# Pairing a nanobody with a helix and its neighbouring loop

Problem: How can a small binder hold a surface with two characters? The target is a helix-turn-helix type 11 domain-containing protein from Actinomycetota, a kind of fold often used to bind DNA. One part of the site is a helix rich in arginine and glutamine; the other is a strand-and-loop region with threonines, glycines, a proline and a tryptophan.

Target sequence: MNRTARLYALVEELRAAAPRPLTVAALAARFEISTRTVQRDLQALMQTGVPVRTTPGRGGGWSIAPEMTLPRSTSPPMKPRH

Starting nanobody sequence: QVQLVETGGGLVQAGGSLRLSCATSGFSISDAFVGWYRQAPGKERELVASITINGSTNYADSVKGRFTISRDNAKNTISLEMNSLKPDDTAVYYCNIHRFDGSAYSNWGQGTQVTVSS

A model of the two together, with the target as the first chain:
């Protein structure tokens, strides 16, 4: 899986799990990559503006924060067909 | 407990400069993604400058060449030097820190207001 496809898949995993956070270890296991690679991918997502948050402690991890968009605006450019 | 305190905001004329500072307590910033974000009224919070755990910096196109982010791991501080300020830079500025070891999570503080008048 190339990096661009992996970044998209990582966002989809975080969206599918929301509101439950996923750990770096869980993401590494799911994609069969190192935890360091997951860390790099999460940083790349943050630098492109993906709204992530972290929750500390047992049961914590990484999640997608709800997008705070205007109620009637057409929103994300990556929205697929219905 | 983890705390983030932003300082250095204020009212400045267009073309002026400000230096924002973020003091952190309760954890080290050396194993973290750190960044400065801003939120103007009616807009979404946006990342304007960041440093990765390996020290690589990135800037939003709107601030490139004008803003400089820095990190002092020994002092647990993050700074944003803002030059050539424009009215469009008016916003509340927040620092944020994302750790990867799961021991702490990012918090949003009150932020610091930057107001640029023409």

Solution: The binder must offer charge and polar groups to the first part, and shape and greasy surface to the second. On the target, the helix presents R36, Q39, R40, L42, Q43, M46 and Q47, while T54, P56, G57, G60 and W62 lie beyond it. In the starting nanobody, F33 (CDR1) and S50, T52, I53 and N58 (CDR2) meet the helix. In CDR3, H98 and F100 reach both M46 and W62, and Y105 lies against T54 and P56.

Numbers count straight along each chain, not by an antibody scheme. Both the structures and the effects described here come from a computer model; they are plausible but have not been tested in the laboratory.

## 1. F33M

Problem: Binder F33, in CDR1, packs against target Q43, M46 and Q47. What happens if the mutation F33M swaps its ring for a flexible, unbranched side chain?

Solution: M33 makes a poorer predicted binder, by a plain margin, and the running best stays unchanged. The model gives no dependable placement for the variant, so its contacts cannot be read. Losing the flat aromatic face may be the cost.

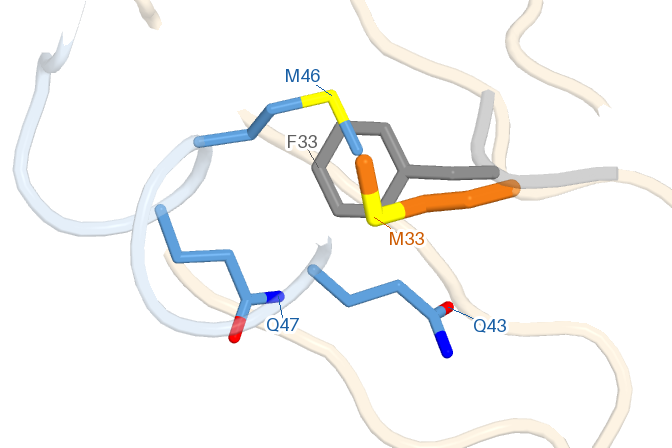
Close-up of F33M laid onto the earlier design's pose, with the old side chain gray, the new one orange and target residues Q43, M46 and Q47 blue. In every panel, a dashed line is a polar contact in that particular model; only those that persist from model to model count as bonds in the text.

## 2. I53F, N54D and A104G

Problem: In CDR2, I53 packs on target Q43 and bonds to it through its backbone, while N54 only grazes R36. In CDR3, A104 lies at the edge of T54 and P56. What do I53F, N54D and A104G do together?

Solution: The trio is predicted to be advantageous, a plain gain, and all three mutations enter the running best. F53 now covers R36, Q39, R40 and Q43 and keeps its backbone hydrogen bond to Q43. D54 forms a salt bridge with R40, and G104 gains a backbone hydrogen bond to T54. Elsewhere, D31 pairs with R36, and the backbone of S56 bonds to Q47. A larger ring and a negative charge plausibly suit this arginine-bearing helix, though the mutations' shares cannot be separated.

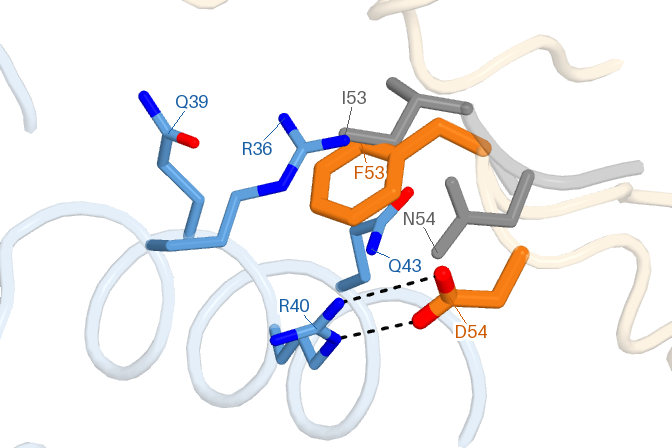
Close-up of I53F and N54D beside target residues R36, Q39, R40 and Q43.

## 3. S50R, F100Y and S103I

Problem: S50 in CDR2 hydrogen-bonds to target Q47. F100 in CDR3 packs on Q39, L42, Q43 and W62, and S103 sits at the margin of P56. Can this part of the binder take S50R, F100Y and S103I?

Solution: The combination ranks far lower, so none of it is kept. No reliable arrangement emerges for the new residues. Bulk and charge at 50, or a hydroxyl on the ring at 100, could each disturb the fit; this step cannot say which matters.

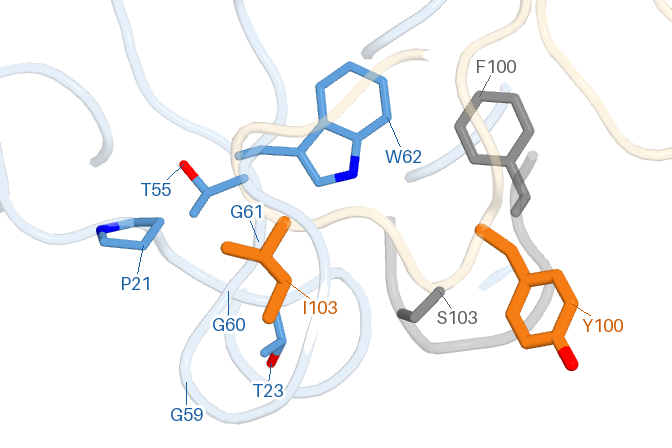
Close-up of F100Y and S103I laid onto the earlier design's pose, with target residues including T23, T55, G60 and W62.

## 4. S50L, F100Y and S103P

Problem: The same three binder positions change again, from the same starting contacts: S50 with Q47, F100 with the helix and W62, S103 near P56. What if the mutations are S50L, F100Y and S103P?

Solution: This set is predicted to be severely damaging, and the running best stands. The modelled contacts are again too uncertain to interpret. Leucine cannot replace the side-chain hydrogen bond of S50, which may contribute, but the three effects remain tangled.

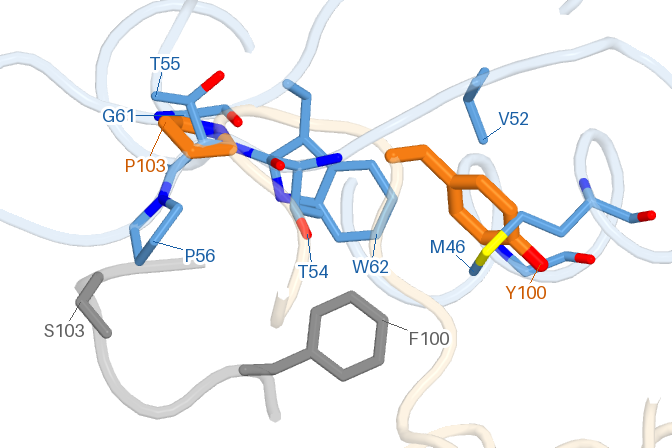
Close-up of F100Y and S103P laid onto the earlier design's pose, with target residues including M46, T54, P56 and W62.

## 5. F33G

Problem: F33 still rests against target Q43, M46 and Q47. What does the binder lose or gain when F33G removes the side chain altogether?

Solution: G33 is a much poorer predicted binder, and F33 is retained. The model finds no trustworthy pose for it. As this is a single mutation, the loss belongs to position 33; glycine has no side chain with which to cover the three helix residues.

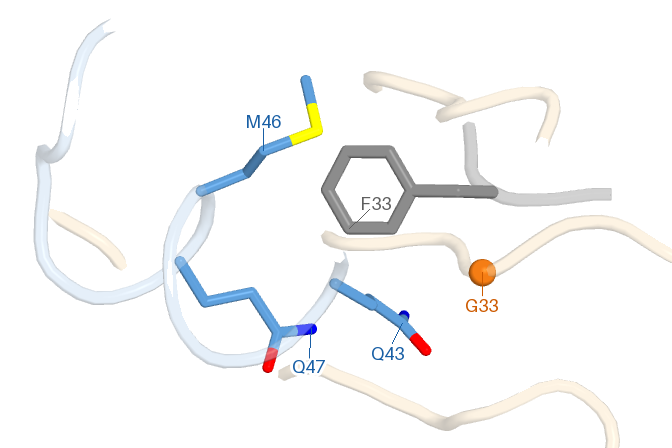
Close-up of F33G beside target residues Q43, M46 and Q47.

## 6. F33Y and D54H

Problem: F33 packs on Q43, M46 and Q47, and D54 holds a salt bridge with target R40. How does the interface respond to F33Y, which adds a hydroxyl to the ring, and D54H, which removes the acid?

Solution: The pair is predicted to be very harmful and is not carried forward. Its contacts cannot be assigned with confidence. Histidine cannot supply the negative charge that R40 meets in D54, a likely part of the problem, but F33Y may share the blame.

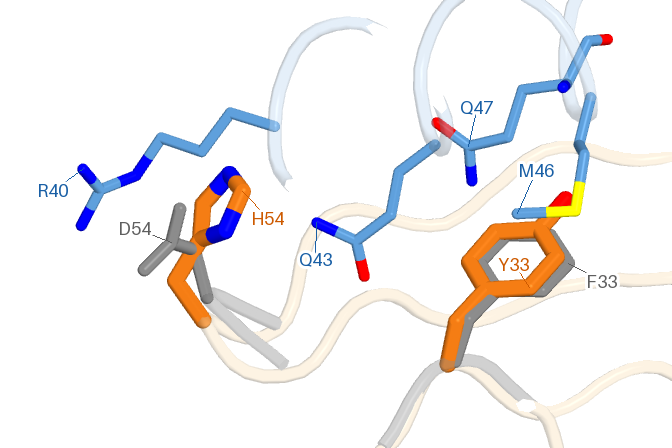
Close-up of F33Y and D54H laid onto the earlier design's pose, with target residues R40, Q43, M46 and Q47.

## 7. F33Y, F53I and F100I

Problem: Three binder phenylalanines face the target: F33 on Q43, M46 and Q47; F53 on R36, Q39, R40 and Q43, with a backbone hydrogen bond to Q43; and F100 on Q39, L42, Q43 and W62. What follows from F33Y, F53I and F100I?

Solution: The triple variant ranks far lower, leaving the running best as it was. No clear set of replacement contacts appears. Two aromatic rings are gone and the third is more polar, so weaker coverage of the helix is a reasonable inference, without a verdict on any one position.

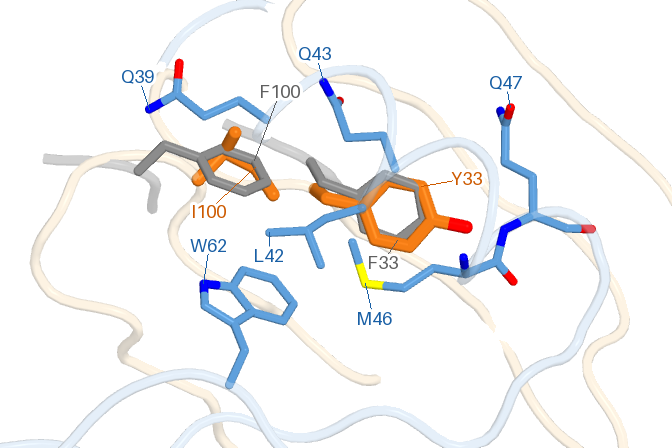
Close-up of F33Y and F100I beside target residues Q39, L42, Q43, M46, Q47 and W62.

## 8. F100W

Problem: F100 lies between the target's helix and W62, touching Q39, L42 and Q43 as well. Would the larger aromatic ring system of F100W serve there?

Solution: Tryptophan here is predicted to be strongly damaging, and F100 stays. The model does not settle on a believable pose. Since this mutation stands alone, the loss can be tied to position 100: the added bulk probably does not fit, even though aromatic character is kept.

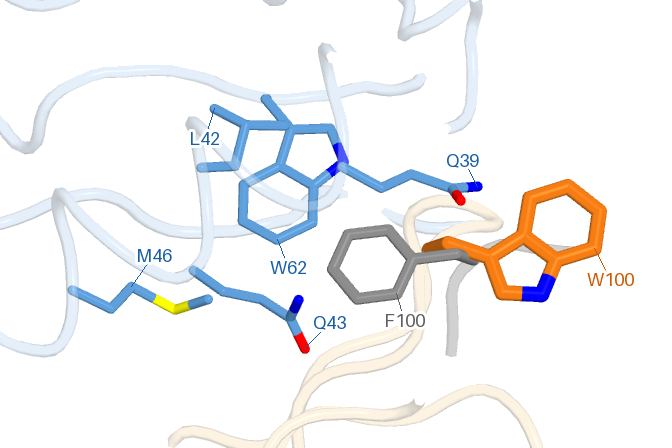
Close-up of F100W beside target residues Q39, L42, Q43, M46 and W62.

## 9. D31A, S50A and S106L

Problem: D31 in CDR1 forms a salt bridge with target R36, S50 hydrogen-bonds to Q47, and S106 in CDR3 lies just within reach of T54. What is the effect of D31A, S50A and S106L?

Solution: Together they yield a far poorer predicted binder, so the original residues remain. The new contacts are unresolved. Alanine can make neither the charge pair nor the side-chain hydrogen bond, which may explain much of the loss, though S106L also changes size and polarity.

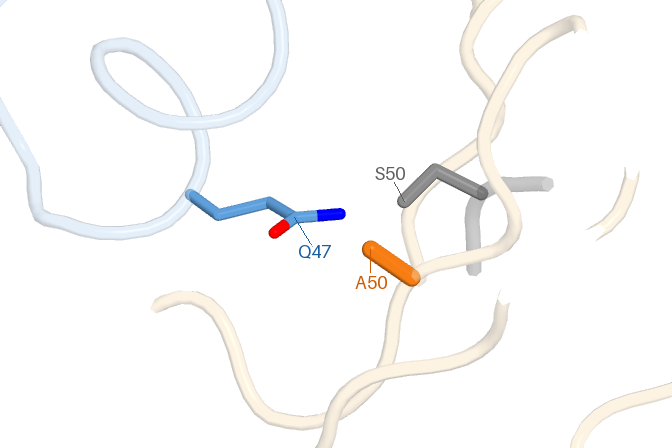
Close-up of S50A beside target residue Q47.

## 10. D31S, F100G and S106N

Problem: D31 pairs with R36, F100 packs on Q39, L42, Q43 and W62, and S106 touches T54 lightly. How do D31S, F100G and S106N change the picture?

Solution: The change is predicted to be profoundly harmful, and the running best is untouched. The variant has no pose firm enough to describe. Serine lacks the acid's charge and glycine lacks the ring, two plausible losses that this combined step cannot weigh separately.

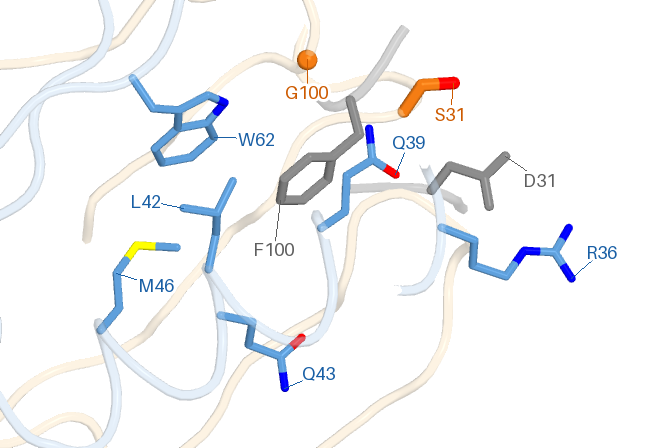
Close-up of D31S and F100G beside target residues R36, Q39, L42, Q43, M46 and W62.

## 11. S103P and Y105S

Problem: In CDR3, S103 has only slight contact with target P56, while Y105 packs on that same proline. What if S103P and Y105S are made together?

Solution: The pair ranks higher, a plain improvement, and both mutations join the running best. P103 now packs on P56, G57 and G60, while S105 merely skims T54. The contact seems to pass from a large ring to a compact, nonpolar one that suits this loop. S103P fell within a losing set earlier, so its value may depend on its partners.

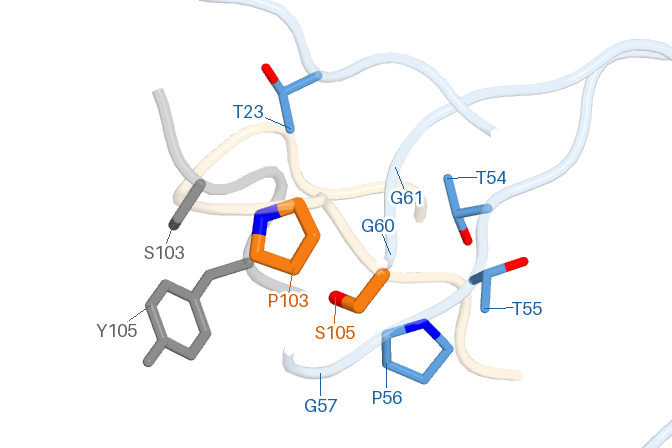
Close-up of S103P and Y105S, with target residues including T54, P56, G57 and G60.

## 12. F33I, T52M and G104L

Problem: F33 packs on Q43, M46 and Q47, T52 in CDR2 packs on Q43, and G104 sits lightly near T54, T55, P56 and W62. Can the binder accommodate F33I, T52M and G104L?

Solution: This trio is predicted to be heavily damaging and is dropped. Its interface cannot be modelled with assurance. Isoleucine removes the ring at 33, and leucine adds bulk where glycine had been; either could hurt, and T52M is not isolated.

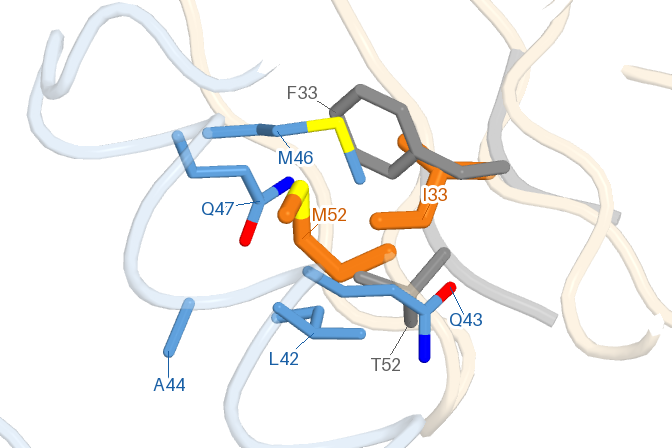
Close-up of F33I and T52M laid onto the earlier design's pose, with target residues including Q43, M46 and Q47.

## 13. F33M

Problem: The F33M mutation returns, now on a binder with a changed CDR2 and CDR3. F33 has the same partners, Q43, M46 and Q47. Does the new setting alter the answer?

Solution: M33 again ranks lower, this time by a large margin, so F33 remains. As before, no dependable contacts emerge. The repeated loss fits a need for the aromatic ring; why the penalty is greater here is not evident from the contacts.

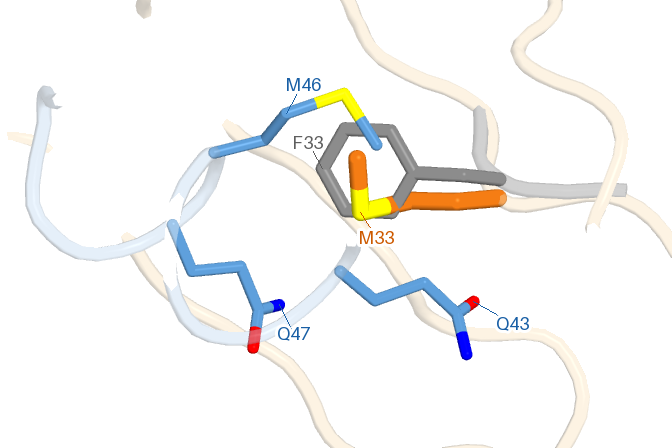
Close-up of F33M laid onto the earlier design's pose, with target residues Q43, M46 and Q47.

## 14. H98K

Problem: H98, in CDR3, packs on target M46 and W62. What becomes of this contact when H98K introduces a longer, positively charged side chain?

Solution: Lysine is predicted to be helpful, by a plain margin, and H98K enters the running best. K98 packs on the same two residues, M46 and W62. The listed contacts therefore do not explain the gain, although it can be credited to this single mutation.

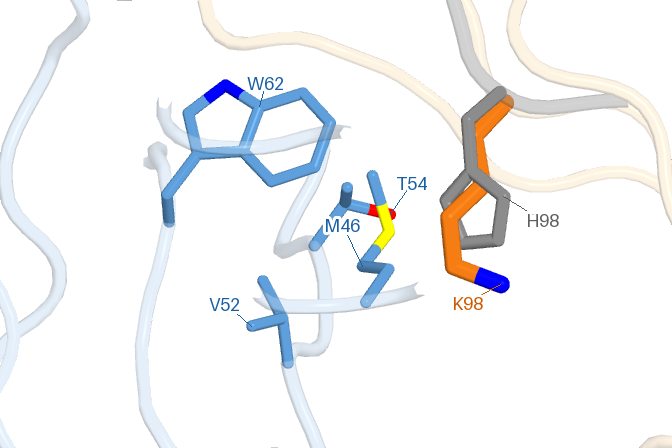
Close-up of H98K beside target residues M46, V52, T54 and W62.

## 15. S28T, F33M and V34G

Problem: S28 and V34, both in CDR1, have no steady contact with the target, whereas F33 packs on Q43, M46 and Q47. What do S28T, F33M and V34G do as a set?

Solution: The set makes a far poorer predicted binder, and nothing is carried forward. The modelled pose is too unsure to read. F33M has lost ground on its own, so it probably contributes here; the effects of the other two remain unknown.

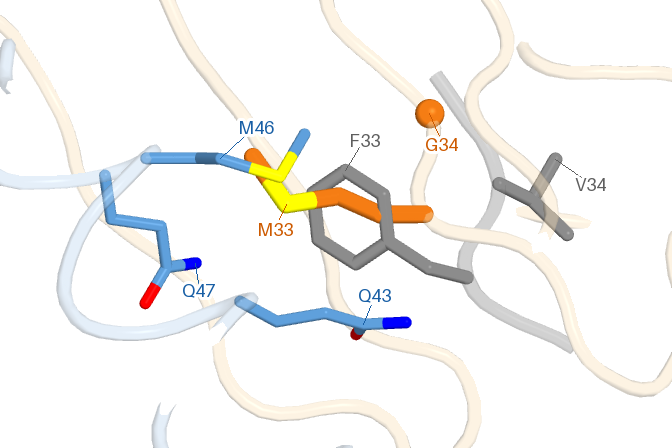
Close-up of F33M and V34G beside target residues Q43, M46 and Q47.

## 16. A32L, S50D and S105N

Problem: A32 in CDR1 brushes Q43, S50 hydrogen-bonds to Q47, and S105 just meets T54. How does the binder fare with A32L, S50D and S105N?

Solution: The combination is predicted to be extremely harmful, and the running best holds. No convincing contacts replace the old ones. The bulk of L32 or the charge of D50 may upset a close fit, but no single culprit can be named.

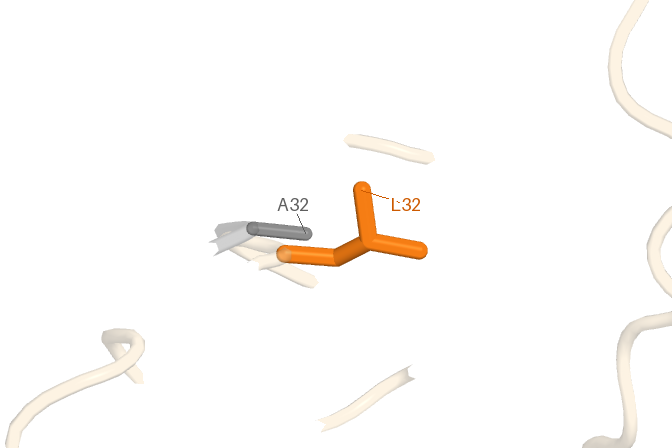
Close-up of A32L laid onto the earlier design's pose, with no target residue close enough to be drawn.

## What this target wants from a binder

Problem: Which design emerges, and what does it teach?

Solution: The overall best carries I53F, N54D, A104G, S103P, Y105S and H98K. It ranks far higher than the start, with moderate confidence in its predicted interface.

Final nanobody sequence: QVQLVETGGGLVQAGGSLRLSCATSGFSISDAFVGWYRQAPGKERELVASITFDGSTNYADSVKGRFTISRDNAKNTISLEMNSLKPDDTAVYYCNIKRFDGPGSSNWGQGTQVTVSS

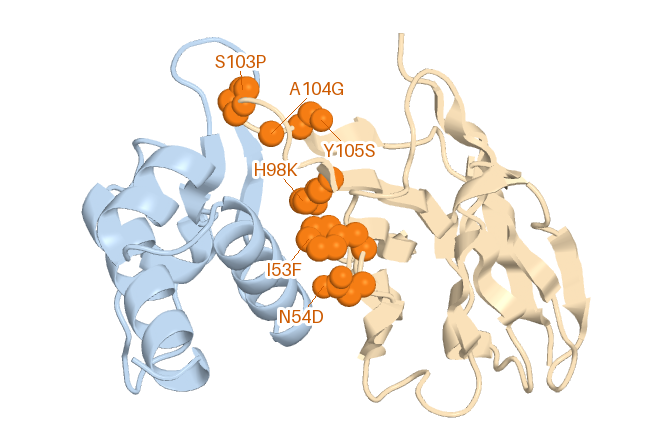
The whole final complex, with the target pale blue, the binder pale orange and the side chains that differ from the start shown as orange spheres.

On the helix, the predictions favor phenylalanine at 33, where methionine and glycine each lose alone, and at 100, where tryptophan loses alone. Tyrosine and isoleucine at either position appear only in losing combinations, so the case against them is weaker. F53 covers the arginines and glutamines well in the model, and acids at 31 and 54 match R36 and R40. Keeping the small, hydrogen-bonding serine at 50 looks prudent: arginine, leucine, alanine and aspartate all fall within losing sets.

Toward the loop, the predictions favor compact residues: P103 against P56, G57 and G60, with G104 and S105 beside it. Proline's benefit is seen only alongside Y105S. Lysine at 98 is favored on its own evidence, for reasons still unclear. What to avoid, on this evidence, is giving up the ring at 33, enlarging the one at 100, or removing the acids that face the arginines, though that last caution rests on combined mutations.